# Notebook: a 90-residue minibinder against a DUF4325 domain protein

The target is a DUF4325 domain-containing protein from *Clostridium bornimense*, and the sequence shown may be one domain of it. The binder is a minibinder. Every structure and every verdict on binding in this notebook comes from computation, not from a bench measurement.

Target sequence: MVKLIVKNITGGNTSQDEATLLKQIIYENLEEYIELDFLGMDKIPSTFFFTLFSDLIYNKGRNFIIDKIKITNLKNPDAYNRMINGTNF

Starting binder sequence: SRTISSPREARRAAGGAPRPPFAGLEELSPEERRRFARYARRQFRETVRYLLARAAAANGDGTLAGLSPDDRQEIEDFRRVVLEIVRLAQ

In silico complex, binder last:
Amino acid sequence: MVKLIVKNITGGNTSQDEATLLKQIIYENLEEYIELDFLGMDKIPSTFFFTLFSDLIYNKGRNFIIDKIKITNLKNPDAYNRMINGTNF
Amino acid sequence: SRTISSPREARRAAGGAPRPPFAGLEELSPEERRRFARYARRQFRETVRYLLARAAAANGDGTLAGLSPDDRQEIEDFRRVVLEIVRLAQ
């Protein structure tokens, strides 16, 4: 298990550059289960989750993300859930 | 198990400096890029539809005018991301 403290990694910023940084960390650790801990962060925009996960969903499927990634302390789970349960390719 | 909780640890774990968003699209075939662009457009449309439906339910105004400033900004940001992906897919 690799736990990522998102607020500390991103400085609390939800820009596209920070989403891309977090995506790169996930890619380098795909052999492990990953926890994304959003403690201390406010609402996370849908674009953050799209940039973070769209490549993995496209390449490996939704079940890979559901099995590999654990989300904790997220205040707006609907943004994540819409992305992970959205329309198929 | 381990925890990554600082910018220095994050950069190390990412294998270097951050790359531009969606830089990996250049490695895909033209057909794969177009398919990804269609997926991105679809996700954008579903997000807009959801936010408008929520606004209709909350305040009776399911148009862009009924959205909060934050939700309107979210749509504009997502639109920009999708347009960049479409441009990269051409």

## The site

The target offers an edge strand (V2 to I5, with M1 just before it) and several helices. One helical patch holds Q16, T20, L21 and Q24, another holds F50, S54 and Y58, and N88 and F89 lie at the chain's end. In the starting design, the binder's first strand (R2 to I4) runs along the target's edge strand. The loop after the binder's first helix carries F22 to target F50 and T51. The binder's third helix lies over target F50, S54 and Y58, and its fourth helix brings F78, V81 and I85 to F50 as well. The starting design is the first current lead.

## R2L and S5L

This variant places leucine at position 2, in the binder's first strand, and at position 5, in the loop just after it. It scores far below the current lead, which stays in place. In the lead, R2 pairs backbone to backbone with target M1 and K3 and also hydrogen-bonds to N29. L2 only rests against M1 and K3, while L5 takes up a backbone pairing with K3. The strand seems to shift its register of contacts, and losing the polar arginine near N29 may add to the cost. The two substitutions cannot be separated.

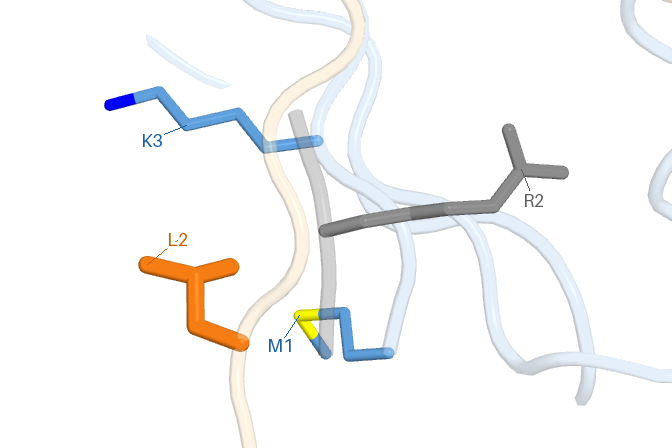
Close-up of R2L with target M1 and K3, the old side chain in gray, the new one in orange and the target's residues in blue. Here and below, any dashes link polar atoms that lie close in one sampled model; the discussion ignores those that don't recur across predictions.

## T3V and E32D

Here valine replaces threonine at position 3, in the middle of the first strand, and aspartate replaces glutamate at position 32, early in the third helix. The variant is predicted to bind more tightly than the current lead and replaces it. V3 keeps the contacts T3 has with target K3 and I5. D32 hydrogen-bonds to target Y58, which E32 only grazes. A backbone hydrogen bond from S5 to N8 disappears. A likely reason for the gain is that valine, being less polar, suits I5 better, though D32 may matter as much.

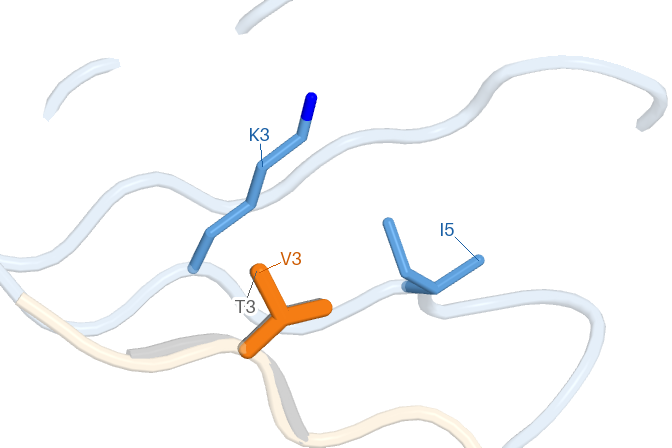
Close-up of T3V with target K3 and I5.

## F22I, D32E and E74K

Three substitutions come together: isoleucine at loop position 22, glutamate back at helix position 32, and lysine at position 74 in the fourth helix. The variant is expected to be a much weaker binder, and the current lead stays. Its predicted complex is too uncertain for new contacts to be read. What is at stake is clear from the lead: F22 against target F50 and T51, D32 bonded to Y58, and E74 bonded to S46. Replacing an aromatic ring and reversing a charge could both hurt, but the result does not say which does.

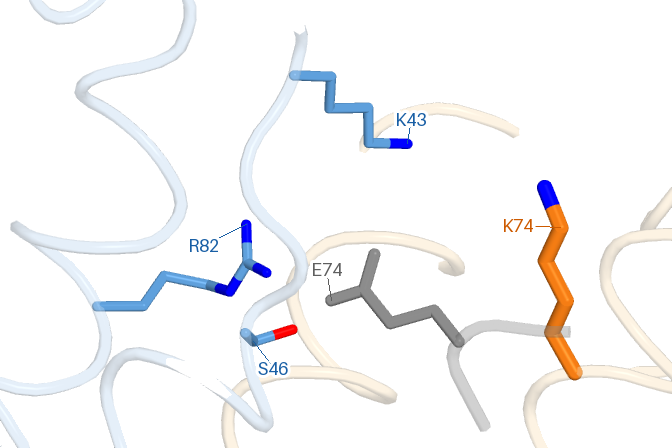
Close-up of E74K, laid onto the earlier design's pose, with target K43, S46 and R82.

## P7I and Q43R

This variant has isoleucine at position 7, at the start of the first helix, and arginine at position 43, in the third. It scores far below the current lead and is not carried forward. I7 reaches target I25, where P7 makes only slight contact with N8 and I9. R43 still touches F50, adds M83, and hydrogen-bonds to the backbone of R82 and M83. It also lies near target R62, and this meeting of like charges is a plausible part of the penalty. Contacts from S1, I4 and A13 are lost too.

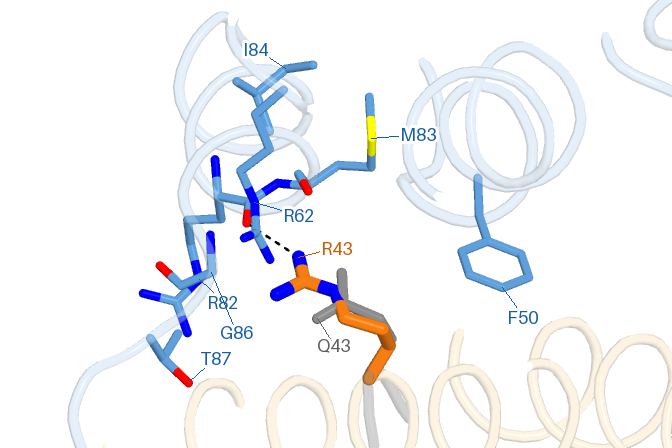
Close-up of Q43R with target F50, R62, R82, M83, I84, G86 and T87.

## R35N and D77H

Asparagine goes in at position 35, in the third helix, and histidine at position 77, in the fourth. The variant is predicted to bind more weakly than the current lead, which remains. The contacts hardly move: N35 rests on target Y58 as R35 does, H77 brushes T47 as lightly as D77 does, and Y39 gains S54. Asparagine is shorter than arginine and may cover Y58 less fully, but the listed contacts do not really explain the drop.

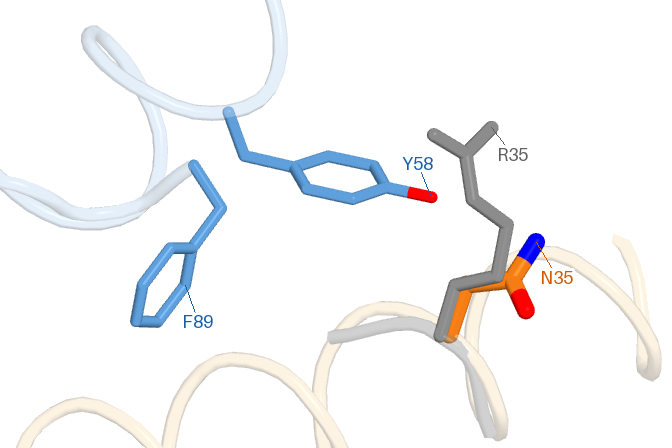
Close-up of R35N with target Y58 and F89.

## P7K and A13I

Lysine replaces proline at position 7, and isoleucine replaces alanine at position 13, further along the same helix. The variant scores level with the current lead, so the lead is kept. K7 gains a good deal on paper: backbone pairing with target N8, contact with I9 and T10, and a salt bridge with E18. I13 keeps I25 and adds E28. Against this, R19 loses its backbone hydrogen bond to Q24. An exposed salt bridge often pays back little, which would fit so flat a result.

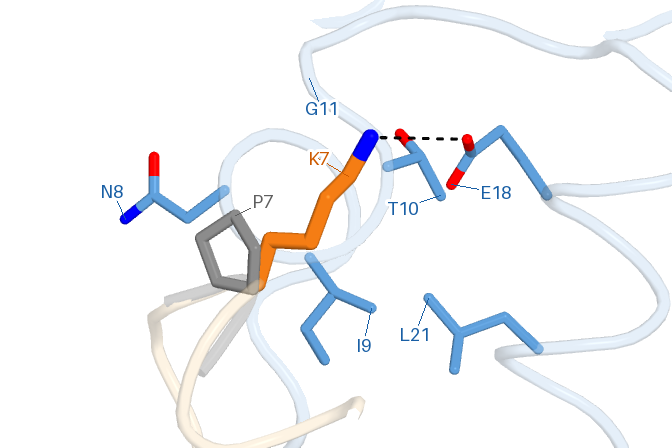
Close-up of P7K with target N8, I9, T10, G11, E18 and L21.

## R2W, G15H and Y39V

This variant combines tryptophan at strand position 2, histidine at position 15 in the loop after the first helix, and valine at position 39 in the third helix. It is expected to be a weaker binder than the current lead and is dropped. W2 keeps the backbone pairing with M1 and K3 but gives up the hydrogen bond to N29. H15 gains one to E28. V39 holds F89 and picks up T87, yet no longer touches F50, and R35 and I85 lose contacts as well. Valine's smaller side chain probably leaves this area less well covered, though the three changes are not tested apart.

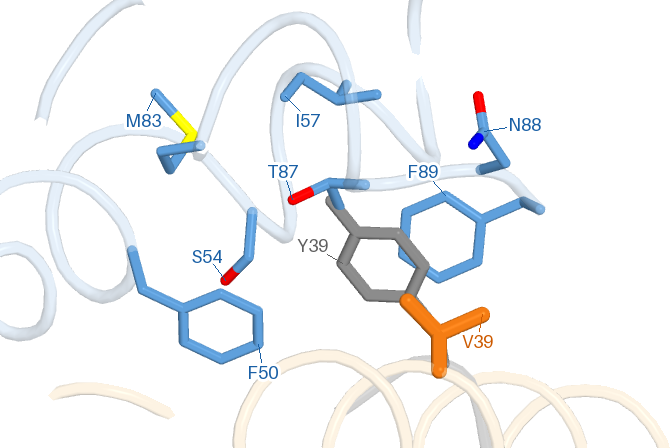
Close-up of Y39V with target F50, S54, I57, M83, T87, N88 and F89.

## F22L, A40I and R42I

Leucine enters at loop position 22, with isoleucine at positions 40 and 42 of the third helix. The variant scores far below the current lead, which stays. No reliable pose comes out of the prediction, so only the lead's contacts can be discussed: F22 on target F50 and T51, A40 on F50, and R42 hydrogen-bonded to T87 and to the backbone of N88. Isoleucine cannot replace those polar bonds from R42, a probable cost, but bulk at 40 and the lost ring at 22 remain equally open suspects.

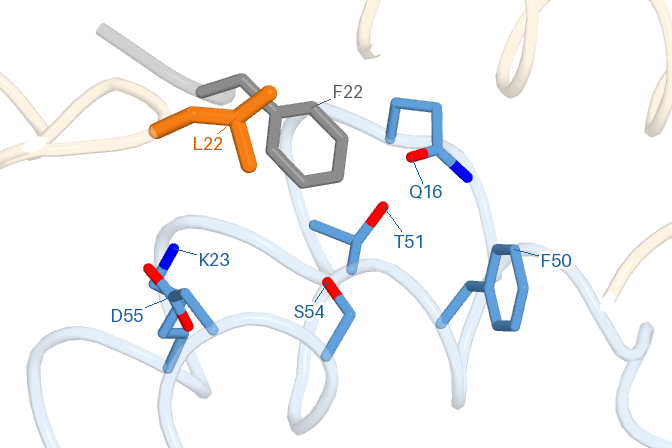
Close-up of F22L with target Q16, K23, F50, T51, S54 and D55.

## R35Y and F78L

Tyrosine is placed at position 35 in the third helix and leucine at position 78 in the fourth. The variant is predicted to bind far more weakly than the current lead, and the lead holds. Again the modelled complex is too unsure to yield contacts. In the lead, R35 covers target Y58, and F78 lies against T47 and F50. Leucine has no aromatic ring to set against F50, which may be part of the loss. The share owed to Y35 is unknown.

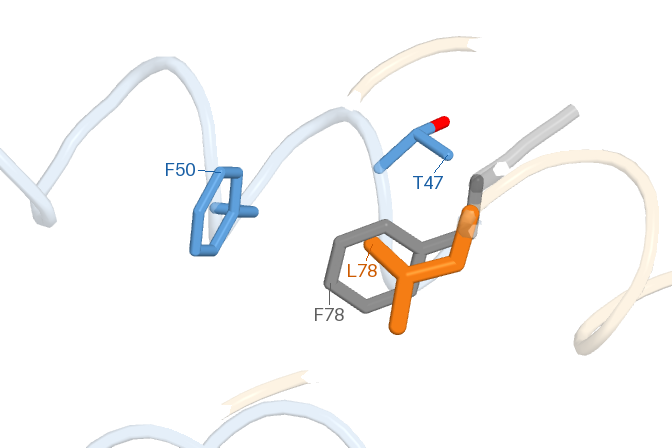
Close-up of F78L with target T47 and F50.

## P18V and L28R

Valine replaces proline at position 18, in the loop after the first helix, and arginine replaces leucine at position 28, in the loop before the third. The variant scores above the current lead and takes its place. P18 merely skims target Q24, whereas V18 settles against T20 and L21. L28 has no lasting contact, whereas R28 forms a salt bridge with D55 and touches Y58. A17 also gains a backbone hydrogen bond to Q24. Opposite charges at R28 and D55 offer a simple reason, but V18 may contribute just as much.

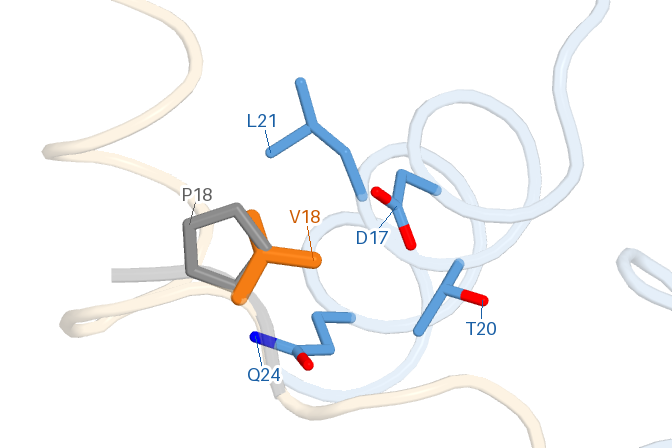
Close-up of P18V with target D17, T20, L21 and Q24.

## E26L, R35E and Y39K

This variant carries leucine at position 26 in the short second helix, with glutamate at 35 and lysine at 39 in the third. It is predicted to bind more tightly than the current lead and becomes the new one. L26, like E26, has no steady contact with the target, and E35 keeps R35's place on Y58. The visible change is at 39. Y39 touches only S54, while K39 reaches Y58, N88 and F89 and hydrogen-bonds to the backbone of N88. Q43 gains contacts with N88 and F89. A long, polar side chain plausibly suits this edge, though the gain belongs to all three substitutions together.

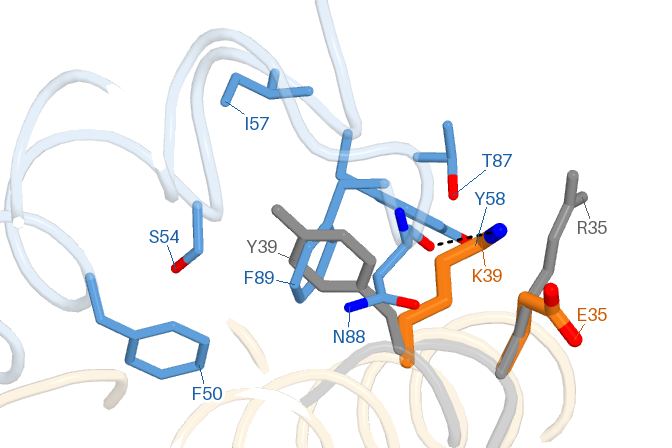
Close-up of Y39K and R35E with target F50, S54, I57, Y58, T87, N88 and F89.

## P21K and D77E

Lysine goes in at loop position 21, and glutamate at position 77 in the fourth helix. The variant is expected to be a weaker binder than the current lead, which is retained. K21 hydrogen-bonds to target Q16, touches T20 and T51, and makes a backbone hydrogen bond to K23. E77 hydrogen-bonds to T47. Yet F22 loses F50, A10 loses L21, and A14 loses its contact with Q24. Perhaps the added polar bonds do not repay the lost contact between F22 and F50.

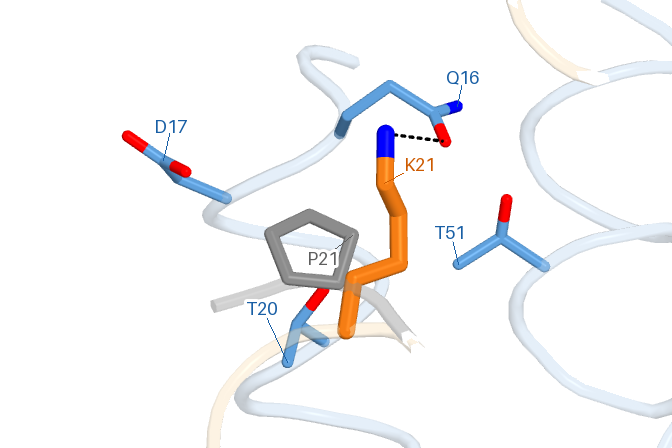
Close-up of P21K with target Q16, D17, T20 and T51.

## F36L and D77N

Leucine replaces phenylalanine at position 36, in the third helix, and asparagine replaces aspartate at 77, in the fourth. The variant scores far below the current lead and is set aside. F36 touches target S54, D55, Y58 and F89, and L36 keeps no steady contact at all. K39 also loses N88, and Q43 loses F89. N77 brushes T47 just as D77 does, so the inference points to position 36, where leucine is smaller and has no ring.

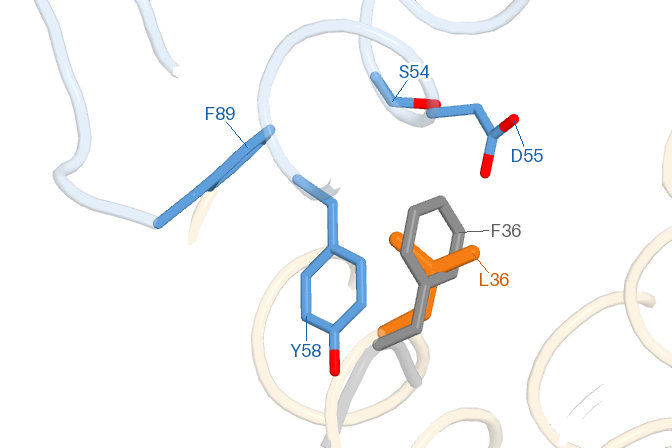
Close-up of F36L with target S54, D55, Y58 and F89.

## V3D, I4Y and Y50E

Aspartate and tyrosine enter the first strand at positions 3 and 4, and glutamate enters the third helix at 50. The variant is predicted to bind far more weakly than the current lead, which is unchanged. D3 loses both K3 and I5. Y4 touches L4, I9 and I25 and hydrogen-bonds to N29, but its backbone pairing with K3 and I5 is gone, as is R2's with M1 and K3. E50 still touches R82 but loses the hydrogen bond to D78. A charged side chain fits poorly against I5, a likely contributor among three.

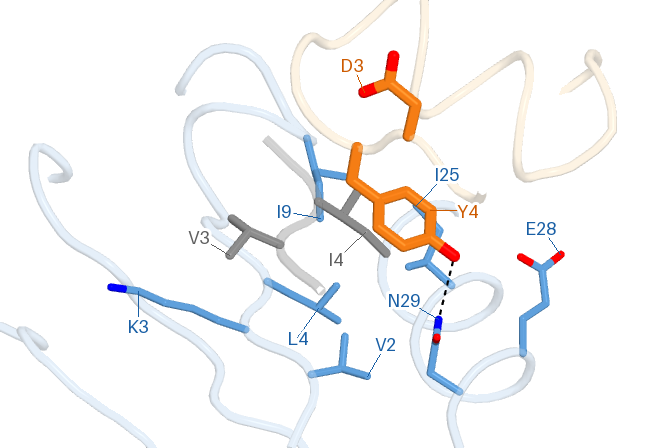
Close-up of I4Y and V3D with target V2, K3, L4, I9, I25, E28 and N29.

## P7R and P21Q

This variant has arginine at position 7, where the first helix begins, and glutamine at loop position 21. It scores far below the current lead and is not kept. R7 forms a salt bridge with target E18 and hydrogen-bonds to the backbone of I9. Q21 hydrogen-bonds to Q16 and T51. Meanwhile A10 loses L21, F22 loses T51, and D32 loses its hydrogen bond to Y58. These losses hint at a disturbed fit, but the contacts do not account for so large a fall.

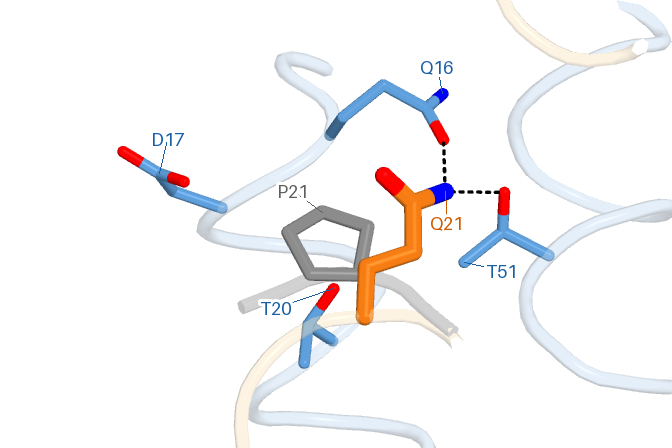
Close-up of P21Q with target Q16, D17, T20 and T51.

## Y50W, E74I and F78I

Tryptophan is placed at position 50 in the third helix, with isoleucine at 74 and 78 in the fourth. The variant is expected to be a much weaker binder, and the current lead stands. W50 keeps R82 but loses the hydrogen bond to D78. I74 loses its bond to S46, and I78 holds F50 but not T47. F22 also lets go of F50. Swapping a polar side chain for a greasy one at 74 is a reasonable suspect, with no way to divide the blame.

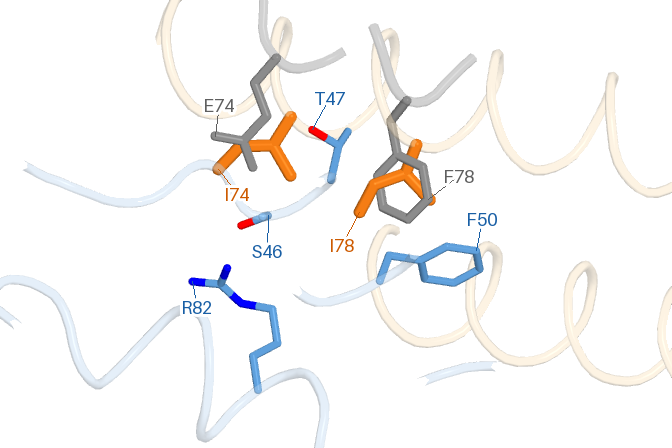
Close-up of F78I and E74I with target S46, T47, F50 and R82.

## A13Y and V18L

Tyrosine replaces alanine at position 13, in the first helix, and leucine replaces valine at loop position 18. The variant scores far below the current lead, which is kept. Y13 touches I25 and E28, and L18 holds the same T20 and L21 as V18. Around them, A17 and R19 lose their backbone hydrogen bonds to Q24, and A14 loses its contact there. Tyrosine's bulk may push the first helix and its loop out of place.

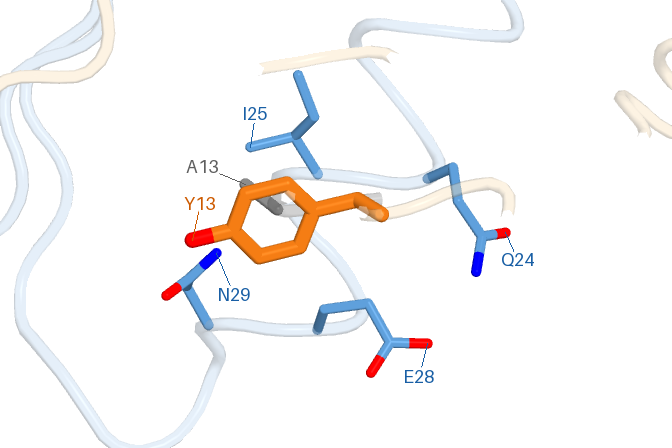
Close-up of A13Y with target Q24, I25, E28 and N29.

## S5A and R42K

Alanine goes in at loop position 5, and lysine at position 42 in the third helix. The variant is predicted to bind more weakly than the current lead, so the lead is unchanged. A5 keeps S5's contact with I5. K42 touches T87 where R42 touches N88, and Q43 loses its hydrogen bond to N88. The shorter lysine may hold this edge less well, but the contacts give only a partial explanation.

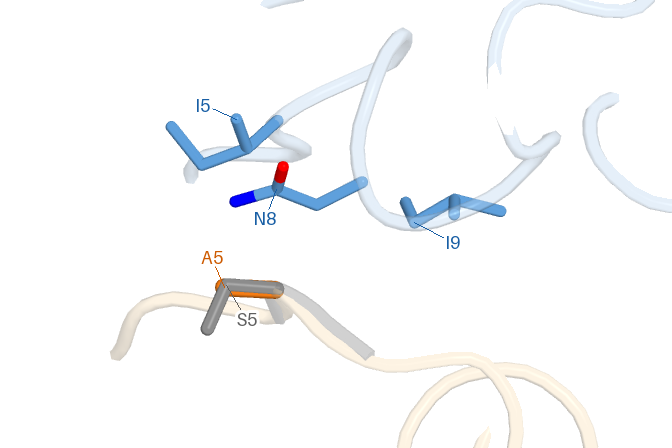
Close-up of S5A with target I5, N8 and I9.

## The final lead

The best design overall is the variant that added E26L, R35E and Y39K. It also carries T3V, E32D, P18V and L28R, and it scores far above the starting design.

Final binder sequence: SRVISSPREARRAAGGAVRPPFAGLLERSPEDRREFARKARRQFRETVRYLLARAAAANGDGTLAGLSPDDRQEIEDFRRVVLEIVRLAQ

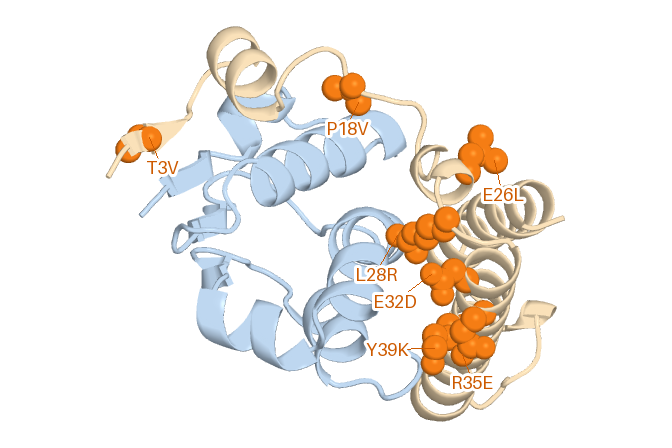
The whole final complex, with the target in pale blue, the binder in pale orange and the side chains that differ from the start as orange spheres.

## What this target wants from a binder

The predictions favor a binder strand that pairs by its backbone with the target's M1 to I5 edge. Position 3 should be small and apolar, and a charge there is best avoided. Isoleucine at 4 fits V2 and I9.

Around target F50 and Y58, they favor aromatic rings at 22, 36 and 78. Every leucine or isoleucine tried at these positions appears in a much weaker variant, with the clearest case at 36. Aspartate at 32 suits the hydroxyl of Y58.

Near N88 and F89, long polar side chains look best: lysine at 39, arginine at 42 and glutamine at 43. Arginine at 43 risks a clash of charge with R62. Tyrosine at 50 and glutamate at 74 hold polar bonds to D78 and S46, and no replacement tried at either keeps them in a readable model.

Along the first helix and its loop, valine at 18 and a small residue at 13 are the safer choices, although isoleucine at 13 is tolerated alongside P7K. Proline at 21 is worth keeping, since lysine and glutamine both gain contacts there in variants that score lower. That is the broader caution: extra hydrogen bonds and salt bridges do not help if neighboring contacts slip. Most substitutions were tested in company, so these preferences are leads to test one at a time.